Q: The target is a bacterial YdhG-like domain-containing protein, with this sequence: MDQKVKNLLDDWQKSNPALYEIANSVRTKIGQLADMASEEVKYGGILFAAPEPFCGIFVYKQHVTVEFAHGAEMADPHGLLEGKGKGRRHLKLHTLEDVENKHLTDYLRLAQQAAE

The starting minibinder is: MLPFFKGLSKEEAKFVKEALKEIFPGKIKPKNVDEVKISPKFQEKFKKFKEEHLGDADDEEEVKHKIYYFIRENREELLKEIQ

Folding the sequences together gives this model.
């Protein structure tokens, strides 16, 4: 694991353990989906590429945001994607249950396919 | 050298100025922050970052966060330019 990634995860865990649990659950699902994905700390979050950038995790004061680099090109089968513009879309996760309730695994798979 | 804040939204300029003052406290102070200039190469890097990662987001917290870390991440390059 990249030391910058480890340091950021440690910072999140110390500052907001509940949101850290959400972020870590998302990171685990990304690793299960794309085991060869690279992790890079940028702009205070973790960006994932396999090999092209496809998503990122950011922890804010009251939620975790999962960003999809090619979100405007993704299908949105559940109507849950947020954002506007020509590139990114995102999901906001306020609770650990949101990971399942907002169908995160579906959107991660679509995000990886859109980055191909 | 180009004016850093030309073409930035009011919100973007505010957060860039706040980040510059925090990250370069010995060089950038309230009295001179509005006059900061950058190379055309760095201006293009900022434009690309803005286009790819800031978009038309309404979330002030996200914009502030990403701008702060962008400036921090580019501290060494900026230090050479603002000397």
């Amino acid at each position: 694991m990249d030391q910058k990634v480890k340091n950021l995860l440690d910072d999140w865990q110390k500052s907001n353990p509940a949101l850290y649990e959400i972020a870590n659950s998302v990171r685990t699902k990304i690793g299960q989906l794309a085991d060869m994905a690279s992790e890079e700390v940028k702009y205070g979050g973790i960006l994932f590429a396999a090999p092209e950038p496809f998503c990122g995790i950011f922890v804010y004061k009251q939620h975790v945001t999962v960003e999809f680099a090619h979100g405007a090109e993704m299908a949105d089968p559940h109507g849950l994607l947020e954002g506007k513009g020509k590139g990114r879309r995102h999901l906001k996760l306020h609770t650990l249950e949101d990971v399942e309730n907002k169908h995160l695994t579906d959107y991660l798979r679509l995000a990886q396919q859109a980055a191909e | 050298m180009l004016p850093f804040f030309k073409g930035l939204s009011k919100e973007e300029a505010k957060f860039v100025k706040e980040a510059l003052k925090e990250i370069f406290p010995g060089k950038i102070k309230p009295k001179n922050v509005d006059e900061v200039k950058i190379s055309p190469k760095f201006q293009e890097k900022f434009k690309k970052f803005k286009e790819e990662h800031l978009g038309d987001a309404d979330d002030e917290e996200e914009v502030k966060h990403k701008i702060y870390y962008f400036i921090r991440e580019n501290r060494e390059e900026l230090l050479k330019e603002i000397q």

A: All structures and binding outcomes here are computer predictions, not measurements.

Q: What does D58E+E73H do to the binder in the first trial?

A: Predicted binding is far weaker, so the start remains the running best. E73, in helix 3, rests against target K42 and Y43, whereas histidine finds no lasting partner. Loop residue 58 merely trades a glancing touch on target K84 for one on H90. Losing the E73 contacts seems the likelier cause, though the mutations are not separated.

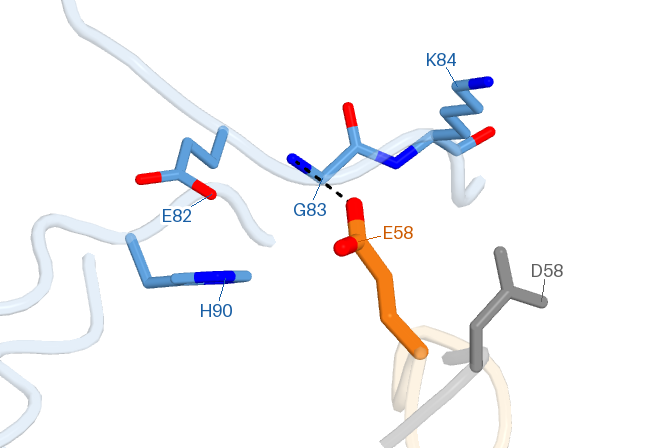
D58E near target E82, K84 and H90, with the old side chain gray, the new one orange and target residues blue. The close-ups each come from a single predicted structure, whose polar contacts are dashed; only those that persist from model to model count as bonds in the text.

Q: What about F49Y+D58T?

A: The pair is predicted to impair binding and is dropped. Residue 49, in helix 2, lies against target Y43 with either ring. T58 gains hydrogen bonds to target H90 and K92, but binder H65 loses one to the backbone of target G44, among other shifts. New hydrogen bonds need not add up to a better interface.

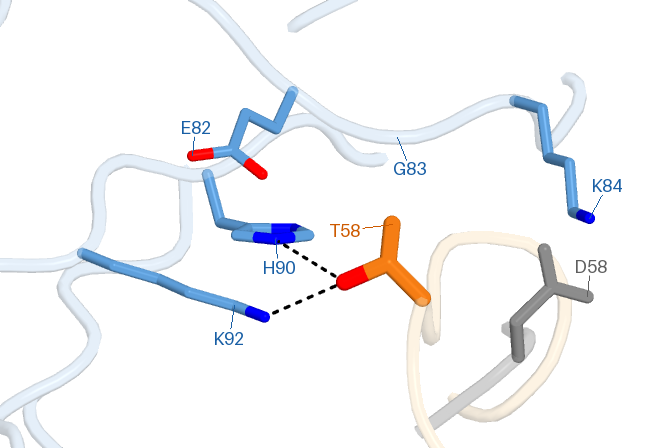
D58T with target K84, H90 and K92.

Q: And H53Y alone?

A: Predicted binding is essentially unchanged, and the start is kept. H53, in helix 2, touches target Y43 and makes a backbone hydrogen bond to R88. Tyrosine spreads across target Y43, L47 and R88 and also hydrogen-bonds to R88. Binder K66 comes away from target Y43, however, so gains and losses may cancel.

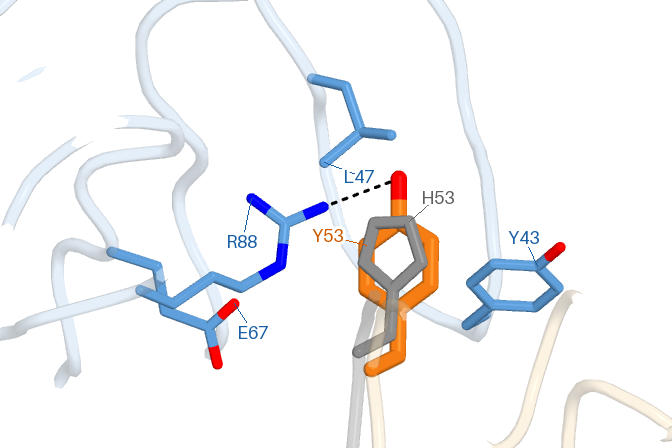
H53Y among target Y43, L47, E67 and R88.

Q: How does E52D+H65F fare?

A: It is predicted to bind about as tightly as the running best and is not adopted. Residue 52, in helix 2, retains its backbone hydrogen bond to target R88. In helix 3, F65 sits against target G44 and Y60 as histidine does, but cannot hydrogen-bond to the backbone of Y43 and G44. Those bonds may be dispensable, or offset by a new one between binder E62 and target H63.

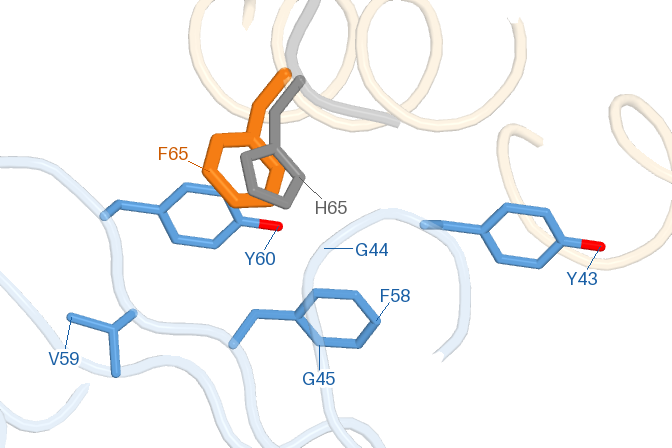
H65F beside target Y43, G44 and Y60.

Q: What happens with E61I+Y69F?

A: This variant is predicted to bind more weakly and is set aside. E61, in helix 3, lies against target Y60 and K61 and hydrogen-bonds to the K61 backbone. Isoleucine has no side-chain oxygen to accept that bond and keeps none of these contacts. Further along the helix, F69 preserves the tyrosine's contacts with target Y43 and G44, so suspicion falls mainly on E61I.

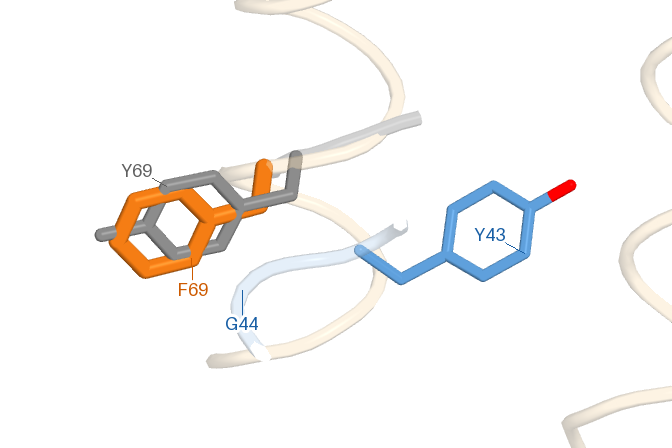
Y69F next to target Y43 and G44.

Q: What comes of E51W+Y69T?

A: Predicted binding is much weaker, and neither mutation is kept. Beforehand, E51 in helix 2 has no stable contact, while Y69 meets target Y43 and G44. The variant cannot be placed reliably on the target, so contacts cannot say which mutation is responsible.

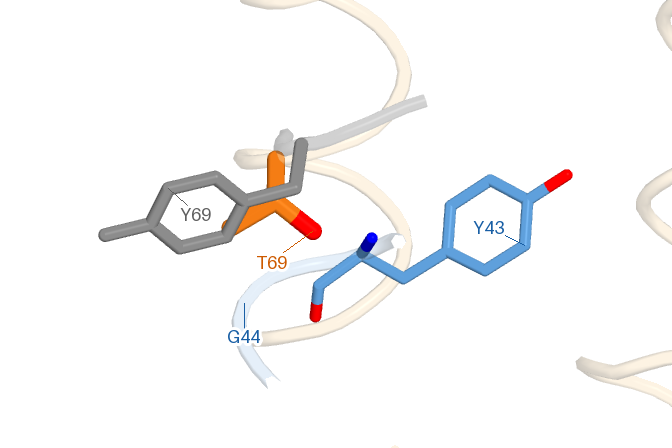
Y69T with target Y43 and G44.

Q: And K66F+Y69M?

A: Together they are predicted to impair binding, leaving the start in place. K66, in helix 3, touches target Y43 and F58 and forms a salt bridge with E67. Phenylalanine keeps the aromatic neighbours and removes a positive charge near target R88, but gives up the bridge. M69 still meets target Y43 and G44, while binder H65 loses its hold on G44. Either loss could contribute.

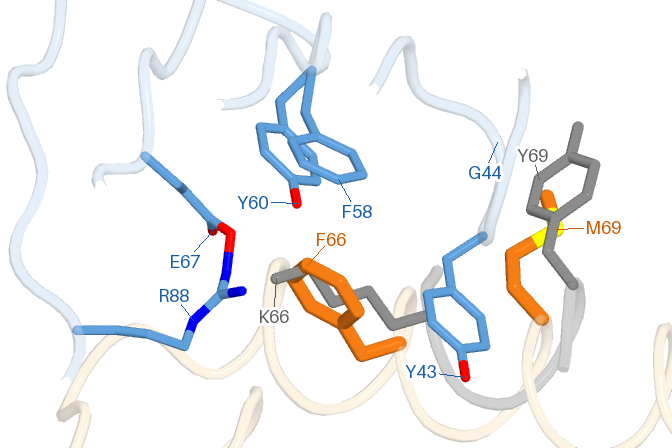
K66F+Y69M with target Y43, G44, F58, E67 and R88.

Q: What does E18Q+H53F give?

A: Predicted binding is stronger, and this becomes the running best. Residue 18, in helix 1, has no regular contact before or after. F53 settles against target Y43, L47 and R88, where a nonpolar ring plausibly suits the aromatic and aliphatic surfaces. Binder E52 also gains a salt bridge with target R88, although binder D59 loses one with target K92. H53F is the likelier contributor, but it is not tested alone.

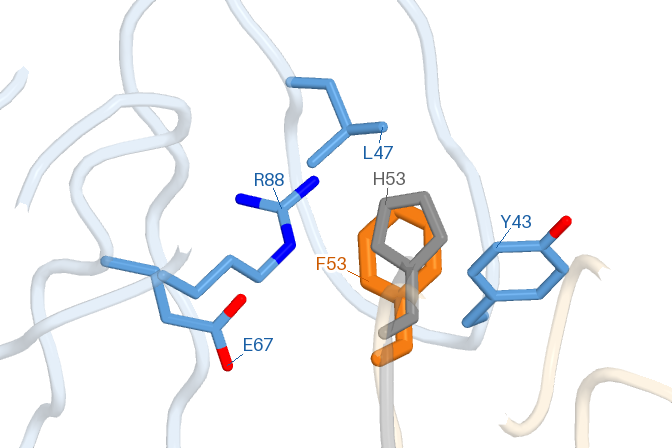
H53F among target Y43, L47, E67 and R88.

Q: On that design, what does D56F do?

A: It is predicted to impair binding, so the aspartate stays. In the running best, this loop residue lies against target R88 and R89 and hydrogen-bonds to H90, despite the nearby negative charge of E67. Phenylalanine only grazes target K84, and binder D58 loses contacts with target H90 and K92. The loop seems unable to seat the ring in this setting.

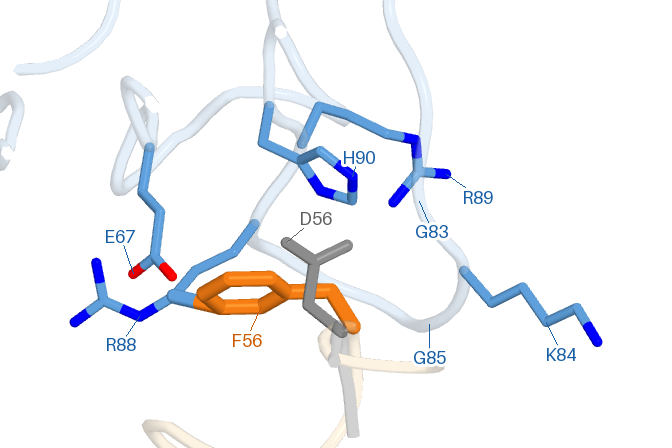
D56F near target K84, R88, R89 and H90.

Q: How about Y69N?

A: The variant is predicted to bind more tightly and takes over as the running best. The small, polar asparagine touches target Y43 and G44 just as tyrosine does, and binder H65 loses its hydrogen bond to the target Y43 backbone. A large ring is evidently unnecessary here, but the contacts do not explain the gain.

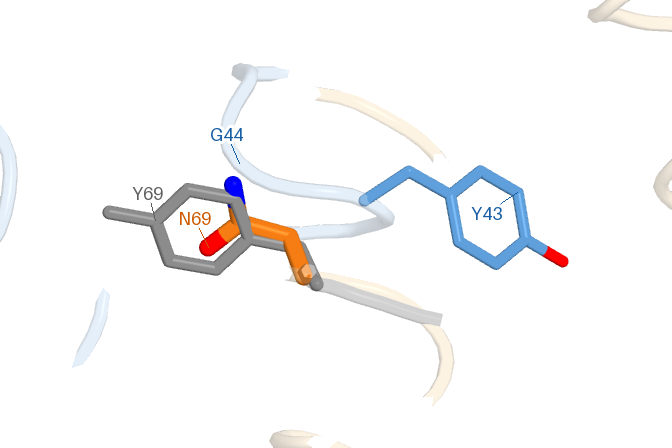
Y69N beside target Y43 and G44.

Q: What is the result of D56F+A57L?

A: The pair is predicted to improve binding, and both mutations are carried forward. F56 now nestles among target E67, G83, R88, R89 and H90, and its backbone hydrogen-bonds to that of target K84. The aspartate's bond to target H90 goes, but so does its negative charge beside E67. L57 brushes target K84 and H90, where alanine has no persistent contact. Since D56F alone weakens predicted binding in the earlier design, L57, N69 or both may help the ring fit.

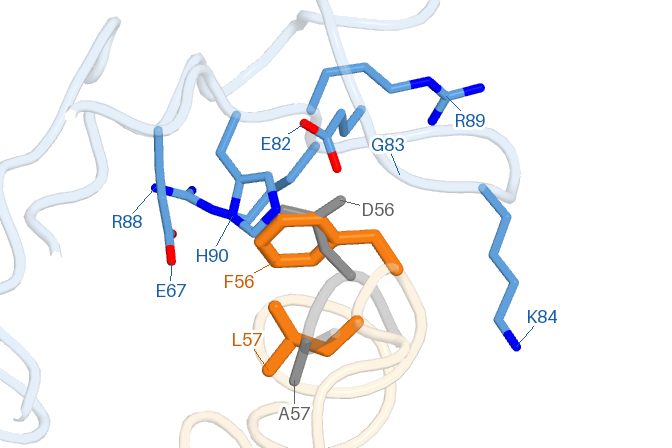
D56F+A57L with target E67, G83, K84, R88, R89 and H90.

Q: Where does F56V+F70I lead?

A: To weaker predicted binding, so the running best stands. Valine only skims target K84, giving up the ring's broad contact and the backbone bond, and binder E52 loses its salt bridge with target R88. Residue 70, in helix 3, touches target Y43 either way. Valine is probably too small for the site, though I70 may share the blame.

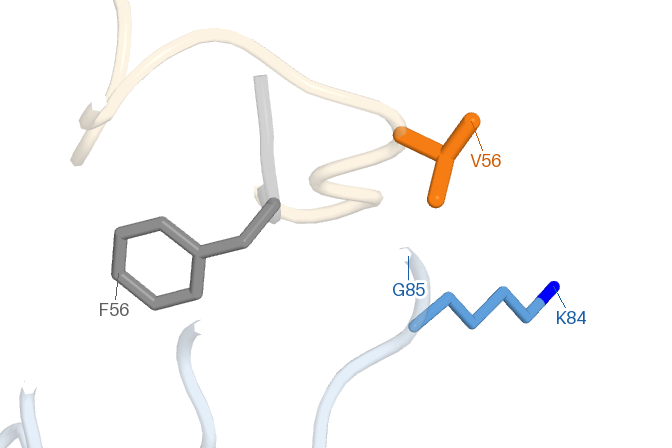
F56V near target K84 and G85, with the old binder laid onto the new pose.

Q: What does G55R change?

A: Predicted binding is weaker, and glycine is retained. G55, at the end of helix 2, lightly touches target K84, while arginine finds no stable partner. Binder F56 loses its backbone bond to target K84, and binder E62 its salt bridge with target K92. Glycine may permit a backbone shape that positions the adjoining loop.

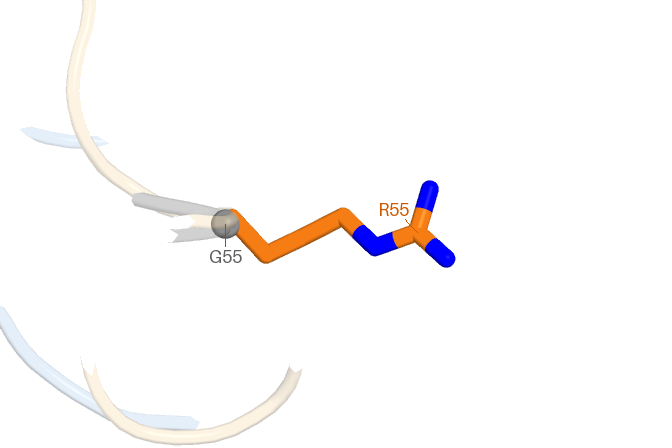
G55R, with no target residue close enough to be drawn.

Q: And the trial with E62D+F70D?

A: That design is predicted to bind far more weakly and is discarded. E62, in helix 3, lies against target Y60 and H63, hydrogen-bonds to H63 and pairs with the charge of K92. The shorter aspartate keeps the Y60 contact and the hydrogen bond but loses the salt bridge. D70 still meets target Y43, putting a charge where a hydrophobic ring was. Both could be costly, and the F56 backbone bond disappears too.

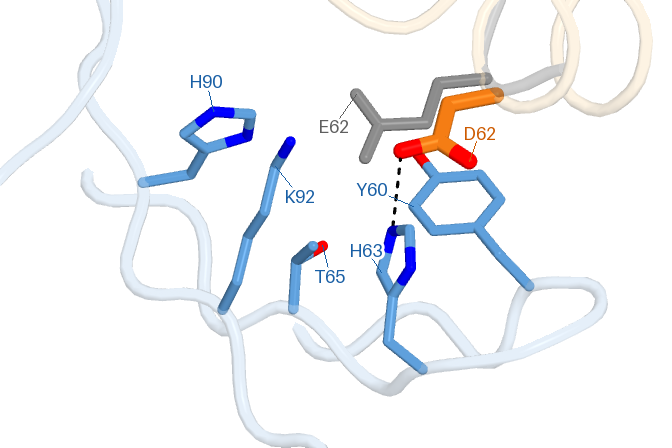
E62D with target Y60, H63 and K92.

Q: How does E52K+E61D compare?

A: It is predicted to impair binding and is not kept. Lysine at 52 cannot form the glutamate's salt bridge with target R88 and makes only a backbone hydrogen bond there. D61 loses the contacts with target Y60 and K61 despite keeping its charge, which suggests that reach matters. The F56 backbone bond is again absent.

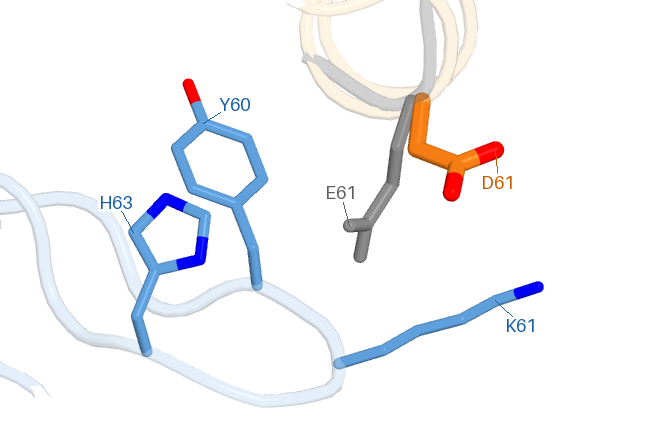
E61D near target Y60, K61 and H63.

Q: What about F49K+G55Q?

A: Predicted binding is far weaker, and the running best is unchanged. The mutations replace the ring against target Y43 and the glycine near target K84. Either might matter, but the variant's placement is too uncertain to read new contacts from it.

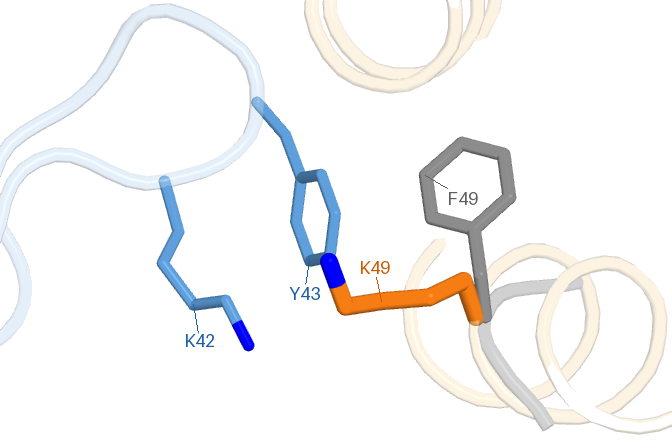
F49K near target K42 and Y43, with the variant laid onto the earlier design's pose.

Q: What follows from D59I+E61D?

A: The pair is predicted to impair binding greatly and is rejected. In the running best, loop residue D59 forms a salt bridge with target K92, which isoleucine can only lean against. Binder E62 loses its bridge to that lysine too, D61 scarcely reaches target Y60 and K61, and the F56 backbone bond goes. Losing these polar links together may account for the size of the effect.

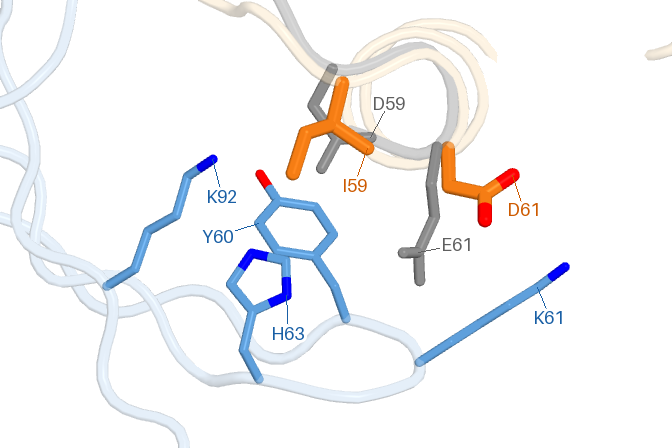
D59I+E61D with target Y60, K61, H63 and K92.

Q: And F53Y?

A: It is predicted to bind more weakly, so phenylalanine stays. Tyrosine covers the same target residues, Y43, L47 and R88, and adds a hydrogen bond to R88. Yet binder E62 loses its salt bridge with target K92 and ends up near the negative charge of target E67. As with H53Y, tyrosine brings no net benefit, perhaps because accommodating its hydroxyl shifts other contacts.

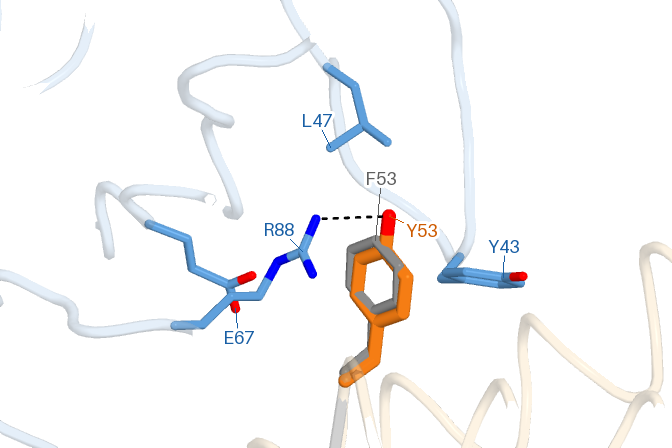
F53Y among target Y43, L47, E67 and R88.

Q: Which design is best overall?

A: The one carrying E18Q+H53F+D56F+A57L+Y69N. Its predicted binding is far stronger than the start's, and its interface is modelled with confidence. Its sequence is: MLPFFKGLSKEEAKFVKQALKEIFPGKIKPKNVDEVKISPKFQEKFKKFKEEFLGFLDDEEEVKHKIYNFIRENREELLKEIQ

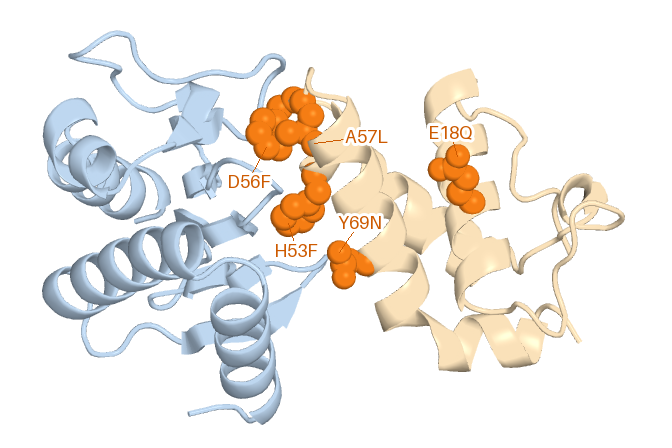
The whole final complex, with the target pale blue, the binder pale orange and side chains that differ from the start as orange spheres.

Q: What does this target want from a binder?

A: The predictions favor hydrophobic rings at binder positions 49, 53 and 70 around target Y43, with phenylalanine over tyrosine at 53. They also favor phenylalanine at 56, against target R88, R89 and H90, when accompanied by G55, L57 and N69. At 69, asparagine is preferred to tyrosine.

Around those rings, the favored design matches charges: E52 with target R88, D59 and E62 with target K92, and K66 with target E67. Glutamates at 61 and 73 reach the target backbone, while a ring at 65 covers target G44 and Y60.

The predictions argue against shortening E61 or E62, removing those salt bridges, replacing G55 or E73, shrinking F56, or putting a charge at 49 or 70. Most of these warnings come from paired mutations, so each position's share remains uncertain.